# Editing an antibody against a LAMTOR5-like protein

The target is the ragulator complex protein LAMTOR5-like from Comatulida, possibly a single domain of it.

Target sequence: MEGELDIQLDKTMNAPGVTGVICTDQQGLCLGVKGESLSQSAGLVTGLAQQAALLSSDGSKVPVVCLEYEKGNILIKSEKGVSMAVRKVKL

Starting antibody Fv, with VH and VL each numbered sequentially: VH: EVQLVQSGAEVKKPGESLKISCKGSGYTFTDSYIGWVRQMPGKGLEWMGVINVRYGVTRYSPSFQGQVTISADKSISTAYLQWSSLKASDTAMYYCARDPPNNPPYNLNSALDVWGKGTTVTVSS VL: QSVLTQPPSASGTPGQRVTISCSGSSSNIGLNKEYWYQQLPGTAPKLFIYRANKRPSGVPDRFSGSKSGTSASLAISGLRSEDEADYYCAAWDIFSATDVFGTGTKVTVL

A model of the two together, with the target as the first chain:
Amino acid sequence: MEGELDIQLDKTMNAPGVTGVICTDQQGLCLGVKGESLSQSAGLVTGLAQQAALLSSDGSKVPVVCLEYEKGNILIKSEKGVSMAVRKVKL
Amino acid sequence: EVQLVQSGAEVKKPGESLKISCKGSGYTFTDSYIGWVRQMPGKGLEWMGVINVRYGVTRYSPSFQGQVTISADKSISTAYLQWSSLKASDTAMYYCARDPPNNPPYNLNSALDVWGKGTTVTVSS
Amino acid sequence: QSVLTQPPSASGTPGQRVTISCSGSSSNIGLNKEYWYQQLPGTAPKLFIYRANKRPSGVPDRFSGSKSGTSASLAISGLRSEDEADYYCAAWDIFSATDVFGTGTKVTVL
Repeated sequence: MEGELDIQLDKTMNAPGVTGVICTDQQGLCLGVKGESLSQSAGLVTGLAQQAALLSSDGSKVPVVCLEYEKGNILIKSEKGVSMAVRKVKL
Repeated sequence: EVQLVQSGAEVKKPGESLKISCKGSGYTFTDSYIGWVRQMPGKGLEWMGVINVRYGVTRYSPSFQGQVTISADKSISTAYLQWSSLKASDTAMYYCARDPPNNPPYNLNSALDVWGKGTTVTVSS
Repeated sequence: QSVLTQPPSASGTPGQRVTISCSGSSSNIGLNKEYWYQQLPGTAPKLFIYRANKRPSGVPDRFSGSKSGTSASLAISGLRSEDEADYYCAAWDIFSATDVFGTGTKVTVL
């Protein structure tokens, strides 16, 4: 895993409430994972992000996807062909 | 001129190891995926797996997981497909092909746009 | 383990229109753009259609692709003898992170 990506994953893990993070490429391959088991969700993360991008009217912006659960959420953001999903617990 | 040049034909015996190569030229090798495709004599195309060259991350078809290893050497722009122990059923044509991951966020397509000419592997006693 | 289903053969006379179907699922054709390869005997496959309906430079405009739901179609209008080949559809399955090839269709020019 590239050192710059690993550093960014570690920084994300340090944020309040974050219990897991996964980063995927545009084809759903897992580029890195930290914390709680998101590794089996790489294809789903990428697929959700790509489908959400189709809702953008100008086609150039990828919206942030928030999956809200009783005990926390998962935030999915994409930039430059890379998707990142962050699992958080409610504090 | 984007090209993928594959190593020459191989004649092997069962149980032998083999590593075949696919050298890319005319483009930035680390900007693409390299996929491997098997075609058994008289049969269709079978996707074997892919490597994200920049990150060295691979994905295999379930049919080939544990049967082959896909790798790349960025310093010489070369991808590899290798077997630790060949079987007669490995007799086939093996293609490498480039998948250029570009045009986000609307690149919902994974197309093998440049193909090598193939490497014939014959495994017989 | 998934495969895209194609008819094993299709035929037509010169000048006719031939279509080739390709049946997939929501996780591949439904969510992604399919592509098509032509394979002439004894040669490597060549990309003929990408992003469902785009042609690479050098591919004649009588080749066209279309998609409906989880199915795709390749049309060859003005069929010529040089179109006799095997044709494969393919699509990336985003959830499994695998490429899925079609079973292949042999086109014969009568």

Every structure and outcome here is a computed prediction, with no binding measurement behind it.

## Step 1: VL I94F

What happens when VL I94F puts an aromatic ring into CDR-L3?

Prediction: The modelled interface deteriorates. In the starting design, VL I94 rests against T46 and G47 on a target helix, but with phenylalanine the antibody cannot be placed with confidence. Glycine lets a side chain approach the helix backbone closely, and a rigid ring may be too bulky for that fit. The starting design remains the incumbent, the best design so far.

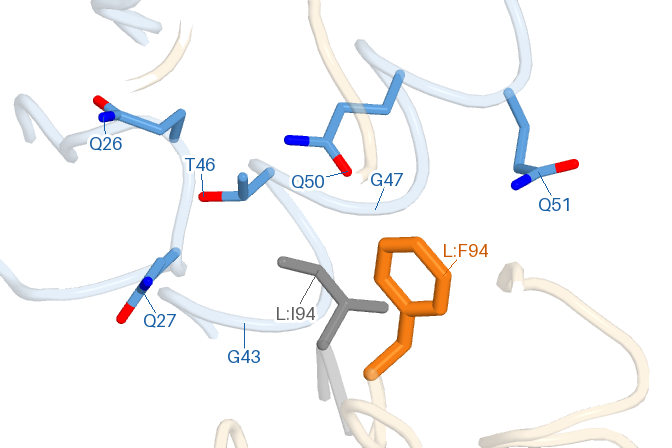
VL I94F near target G43, T46 and G47, with the old side chain gray, the new one orange and target residues blue. These views use one predicted model apiece and draw its polar contacts as dashes; only those that persist from model to model count as bonds in the text.

## Step 2: VL A97H

How does VL A97H, a larger and more polar residue in the same loop, fare?

Prediction: The calculation disfavors it. VL A97 only grazes the target loop at Q27, G28 and L29, and the histidine variant has no reliable pose. A light contact need not mean spare room, and an imidazole may crowd this loop. Alanine stays.

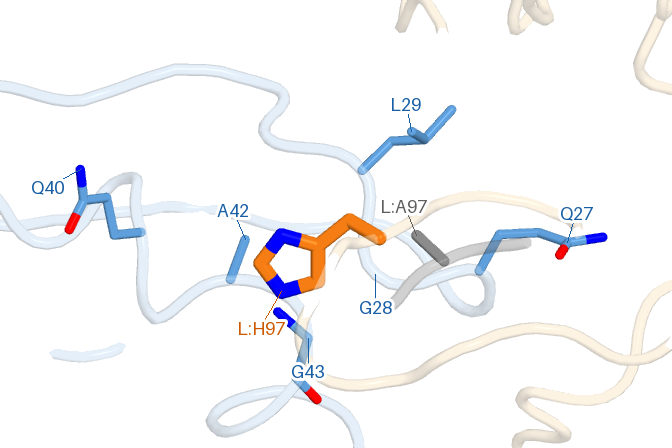
VL A97H beside target Q27, G28 and L29.

## Step 3: VH N52D

VH N52D trades an amide for a carboxylate in CDR-H2. Does the charge matter?

Prediction: The edit is predicted to be deleterious. VH N52 hydrogen-bonds to D25 on a target strand, whereas the aspartate variant yields no dependable complex. The likely reason is that aspartate, though similar in shape, cannot donate that bond and brings one negative charge up to another. Asparagine is kept.

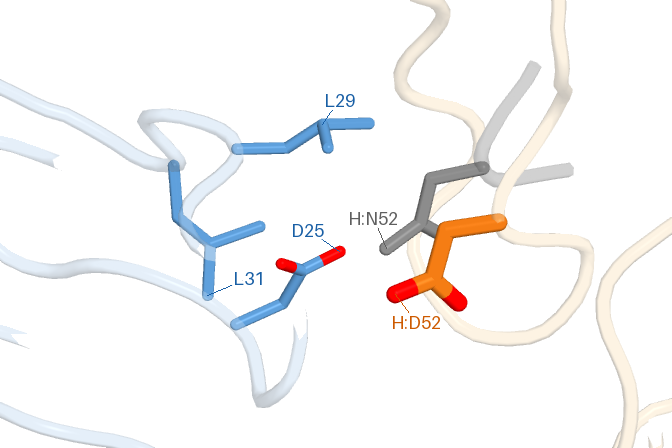
VH N52D with target D25, L29 and L31.

## Step 4: VH P101V

What follows if VH P101V replaces a proline in CDR-H3?

Prediction: The predicted effect is negative. VH P101 only brushes target Q26, and with valine the binding arrangement becomes uncertain. So faint a contact does not explain the loss, although a change in the loop's preferred shape could contribute. The incumbent stands.

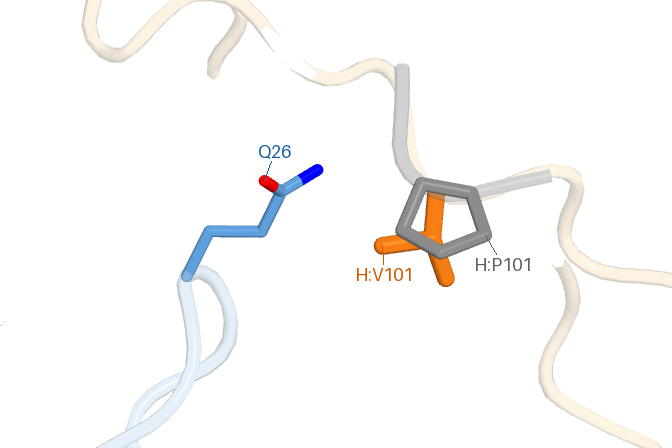
VH P101V next to target Q26.

## Step 5: VH P105T

And what of VH P105T, at a proline farther along CDR-H3?

Prediction: The edit is predicted to be roughly neutral. Neither proline nor threonine makes a lasting contact with the target, which may be why the position tolerates the exchange. Elsewhere, VH Y55 loses its packing against target E2 at no evident cost. The edit is not adopted.

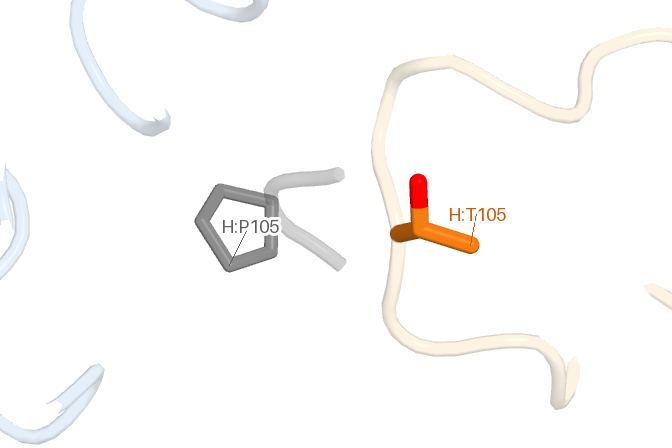
VH P105T, with the old binder laid onto the new pose and no target residue near enough to draw.

## Step 6: VL F95Y

Does one added hydroxyl, through VL F95Y in CDR-L3, make a difference?

Prediction: The modelled interface improves. Both rings lie against L44 on the target helix, and no new hydrogen bond appears, so the contacts leave the gain unexplained. Tyrosine may keep the nonpolar packing while offering a tip better suited to water. This variant becomes the incumbent.

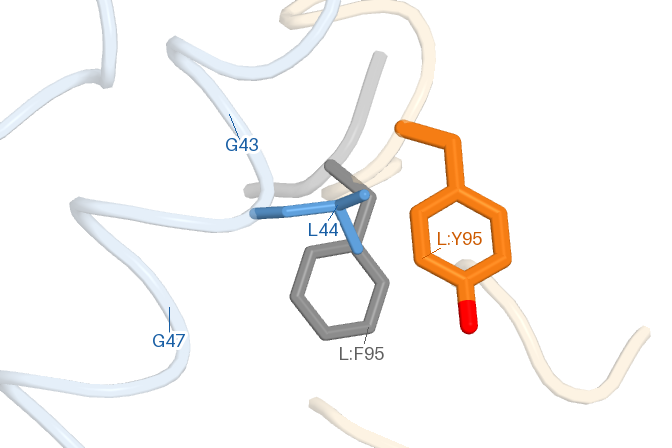
VL F95Y alongside target G43, L44 and G47.

## Step 7: VL Y95M

How does a flexible hydrophobic chain, VL Y95M, compare at that same position?

Prediction: The variant is inferior by the score. VL Y95 covers target L44, while methionine leaves the complex without a trustworthy pose. Since phenylalanine and tyrosine both hold this contact, a flat, rigid ring seems to matter more than hydrophobicity alone. Tyrosine is retained.

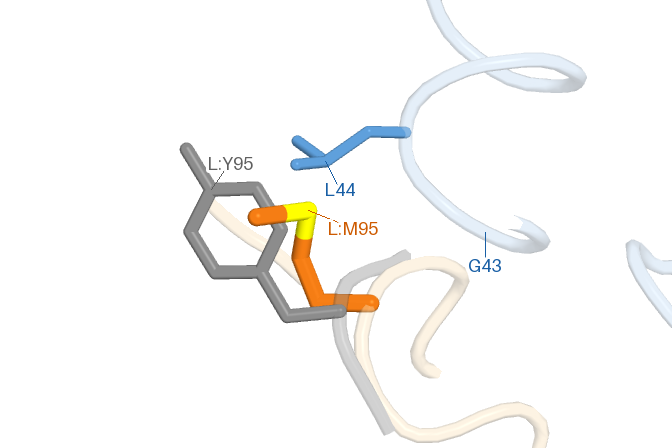
VL Y95M near target G43 and L44.

## Step 8: VH Y33R + VH Y106E + VL Y95L

What results when VH Y33R + VH Y106E + VL Y95L exchange three tyrosines at once?

Prediction: The modelled interface deteriorates sharply. In the incumbent, VH Y33 of CDR-H1 hydrogen-bonds to target D25 and lies along target D25, Q26 and Q27. VH Y106 of CDR-H3 meets target A53 and V62, and VL Y95 meets target L44.

No convincing pose survives the edits. Arginine could in principle pair with target D25, but it has a different reach, glutamate suits a nonpolar patch poorly, and leucine lacks a ring. The blame cannot be divided among them, and none is carried forward.

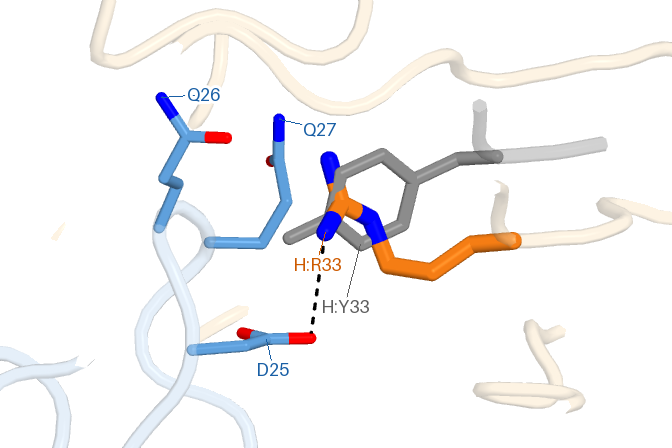
VH Y33R with target D25, Q26 and Q27.

## Step 9: VH Y33F + VH Y55I + VH N107G

How does the design respond to VH Y33F + VH Y55I + VH N107G, one edit in each heavy-chain CDR?

Prediction: The calculation strongly disfavors the combination, and the antibody's placement is left unresolved. Phenylalanine lacks the hydroxyl with which VH Y33 bonds to target D25. Isoleucine shortens the side chain that VH Y55 lays on target L31. VH N107 bonds to target Q50 through its backbone, which glycine could still do, though it might loosen the loop. Any of these could contribute, and the incumbent is unchanged.

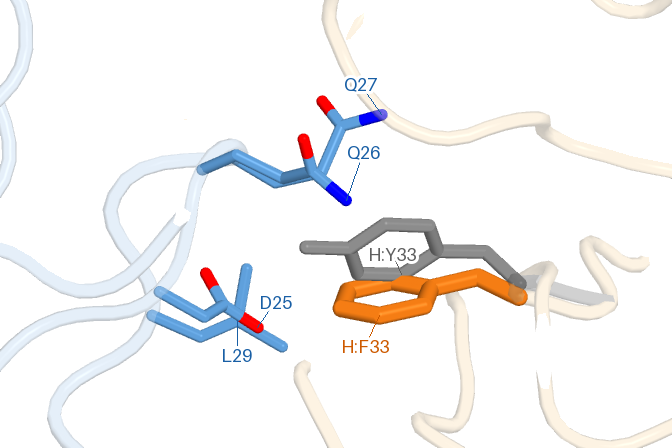
VH Y33F near target D25, Q26 and Q27, with the variant laid onto the earlier design's pose.

## Step 10: VH Y55G

What does VH Y55G do on its own in CDR-H2?

Prediction: The predicted effect is strongly negative. VH Y55 sits against L31 on a target strand, and with glycine no credible pose emerges. This time the loss belongs to a single position. Removing the ring probably uncovers a hydrophobic patch, and glycine may also make the loop more mobile. Tyrosine remains.

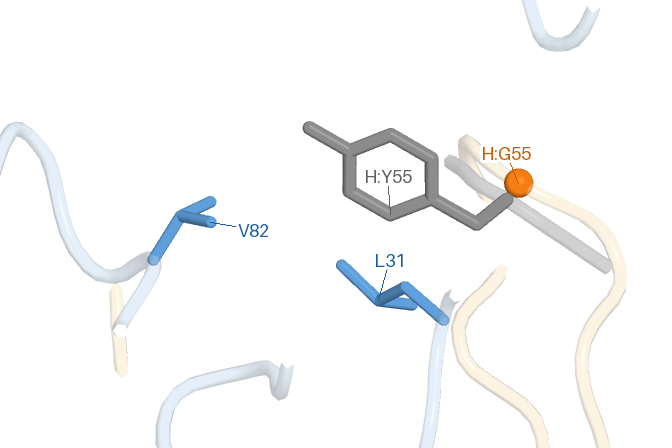
VH Y55G near target L31 and V82, with the variant superimposed on the earlier design's pose.

## Step 11: VL W92H

VL W92H makes a CDR-L3 ring smaller and more polar. Which way does the result go?

Prediction: The variant is far superior by the score. Like tryptophan, histidine lies against target Q27 and hydrogen-bonds to its backbone, as both rings can supply an NH donor. Nearby, VL A97 now settles against target G28. One plausible reading is that the smaller ring preserves the bond while letting CDR-L3 seat more closely. This design takes over as the incumbent.

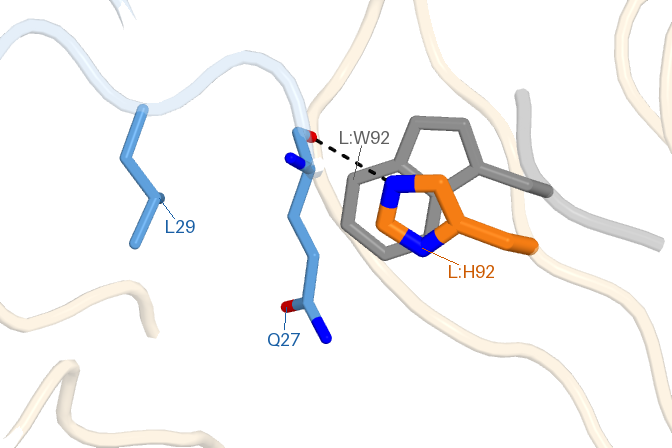
VL W92H beside target Q27 and L29.

## Step 12: VH Y55E + VL I94V + VL Y95A

Where does VH Y55E + VL I94V + VL Y95A leave the design?

Prediction: The set is predicted to be highly deleterious. In the incumbent, VH Y55 covers target L5 and L31, VL I94 touches target Q27, T46 and G47, and VL Y95 lies on target G43 and L44. The variant has no well-defined pose. A charge facing leucines and reduced packing on the helix are both plausible causes, though this step cannot separate them. All three edits are dropped.

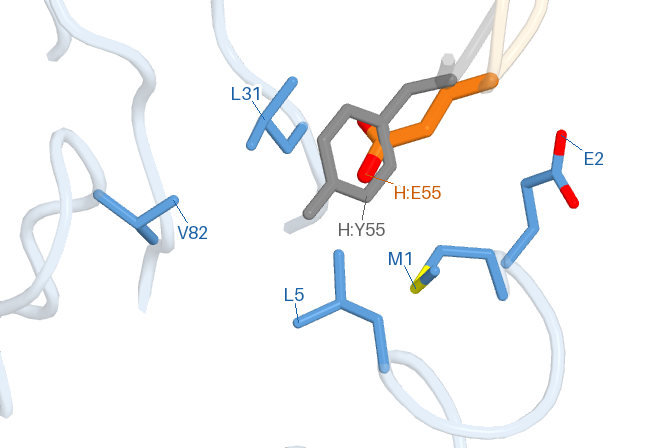
VH Y55E among target E2, L5, L31 and V82, with the variant laid onto the earlier design's pose.

## Step 13: VL I94V

What is the effect of VL I94V alone, which removes just one carbon?

Prediction: The modelled interface deteriorates. Isoleucine packs against target Q27, T46 and G47, whereas valine only skims target G43 and G47. Its neighbor VL Y95 also loses contact with target G43. Together with step 1, this suggests a narrow size preference, with valine too short and phenylalanine too bulky. Isoleucine stays.

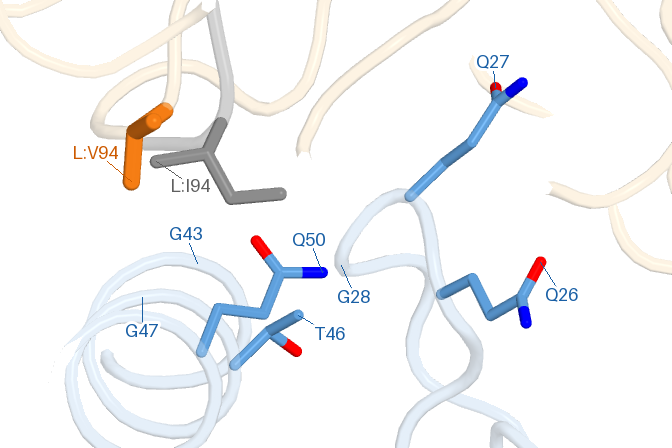
VL I94V near target Q27, G43, T46 and G47.

## Step 14: VH P105M

Does the longer side chain of VH P105M change anything in CDR-H3?

Prediction: The score is essentially unchanged. In this incumbent, VH P105 lies just within reach of target G59 and V62, and methionine makes firmer contact with target G59. That added contact brings no clear benefit. As threonine is also neutral, the position appears peripheral, and proline is left in place.

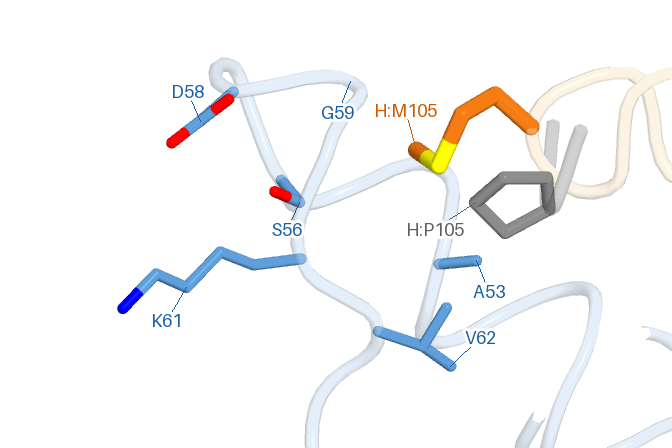
VH P105M near target G59 and V62.

## Step 15: VH L108M

How does VH L108M, one hydrophobic residue for another in CDR-H3, turn out?

Prediction: The calculation has no clear preference. Leucine and methionine both lean on Q50 of the target helix, while VL I94 loses its contact with target G47 in the variant. The exact side-chain shape at VH 108 seems to matter little in this exchange, and the incumbent holds.

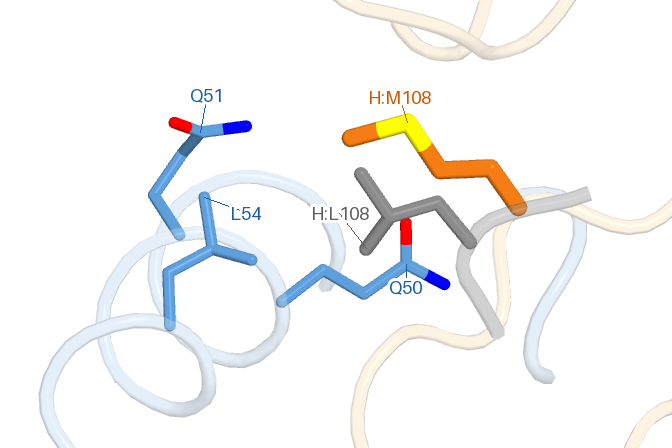
VH L108M with target Q50, Q51 and L54.

## Step 16: VH Y33N + VH Y55R + VH P101R

What comes of VH Y33N + VH Y55R + VH P101R, which introduces an amide and two positive charges?

Prediction: The variant is far inferior by the score, and its position on the target is uncertain. Asparagine is probably too short to reproduce both the bond from VH Y33 to target D25 and its packing along target D25 to Q27. Arginine puts a charge where VH Y55 meets target L5 and L31, and another where VH P101 grazes target Q26. The individual effects are unknown, and the incumbent is kept.

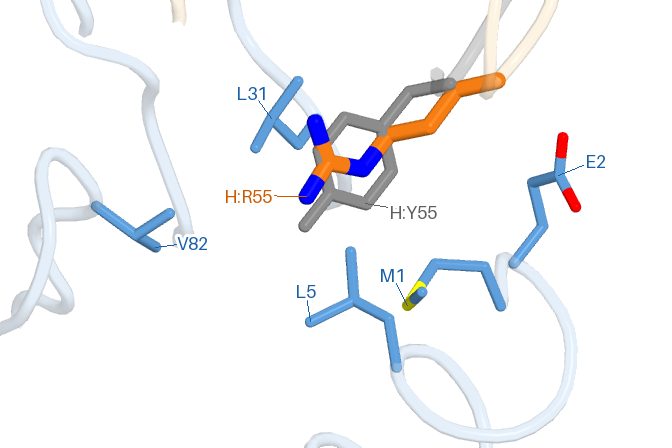
VH Y55R near target E2, L5, L31 and V82, with the variant overlaid on the earlier design's pose.

## Step 17: VH P101I + VH N102S + VH L108Q

What happens when VH P101I + VH N102S + VH L108Q alters CDR-H3 at three places?

Prediction: The combination is predicted to be beneficial. VH P101 and N102 make only glancing contact with target Q26. After the edits, VH I101 packs against that residue and the backbone of VH S102 hydrogen-bonds to it. The backbone of VH P100 also bonds to target Q26, VH Y33 gains a bond to the backbone of that glutamine, and VH Y55 reaches target V82.

Meanwhile, VH Q108 gives up leucine's contact with target Q50, and VL I94 loses target G47. The loop appears to reorganize around target Q26, but no single edit can take the credit, especially as valine alone at VH 101 is disfavored. This variant becomes the incumbent.

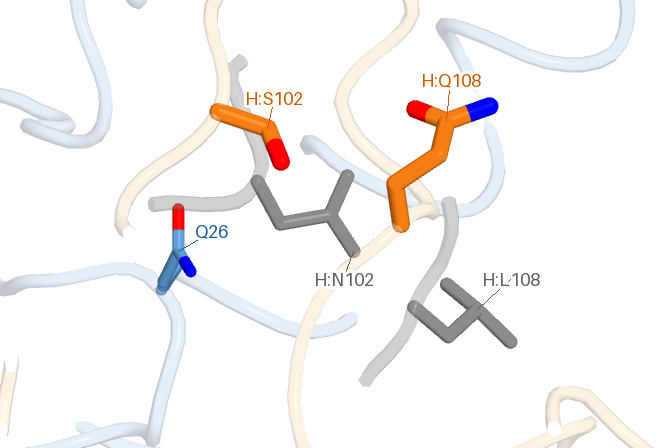
VH L108Q and VH N102S with target Q26, the old binder laid onto the new pose.

## What the predictions favor

The best design overall carries VH P101I + VH N102S + VH L108Q + VL W92H + VL F95Y. It is far superior to the start by the score, although its modelled interface is only moderately confident.

Final sequence: VH: EVQLVQSGAEVKKPGESLKISCKGSGYTFTDSYIGWVRQMPGKGLEWMGVINVRYGVTRYSPSFQGQVTISADKSISTAYLQWSSLKASDTAMYYCARDPISNPPYNQNSALDVWGKGTTVTVSS VL: QSVLTQPPSASGTPGQRVTISCSGSSSNIGLNKEYWYQQLPGTAPKLFIYRANKRPSGVPDRFSGSKSGTSASLAISGLRSEDEADYYCAAHDIYSATDVFGTGTKVTVL

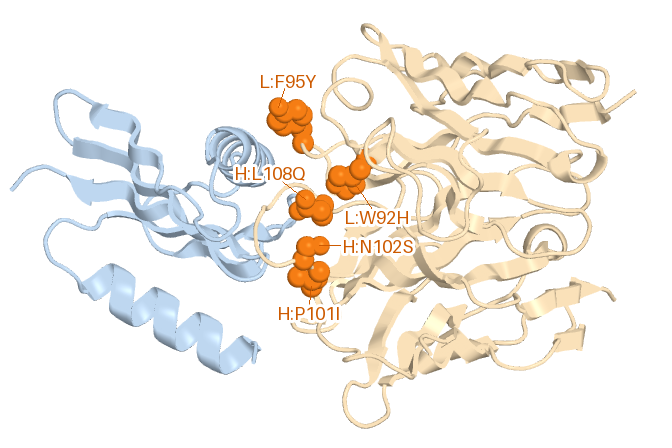
The whole final complex, with the target pale blue, the binder pale orange and side chains that differ from the start as orange spheres.

The predictions favor hydrogen bonding along target D25 to Q27. VH Y33 and a neutral donor at VH N52 meet target D25, the CDR-H3 backbone at VH P100 and S102 engages target Q26, and VH D99 and VL H92 bond to target Q27. At VL 92, a compact ring with a donor is much preferred to tryptophan.

Around this polar center, the models favor well-fitted packing: VH Y55 on target L5, L31 and V82, VH V57 on target L29 and L31, and a small VL A97 by target L29. Along the target helix, they prefer isoleucine at VL 94 near T46 and an aromatic at VL 95 on L44, with tyrosine the best of those tried. VH 105 and 108 appear more tolerant.

The changes to avoid, by these predictions, are a negative charge at VH 52, loss of the side chain at VH 55, added bulk at VL 97, a larger or smaller residue at VL 94, and loss of the ring at VL 95. Replacing VH Y33 also looks risky, though that evidence comes only from combined edits.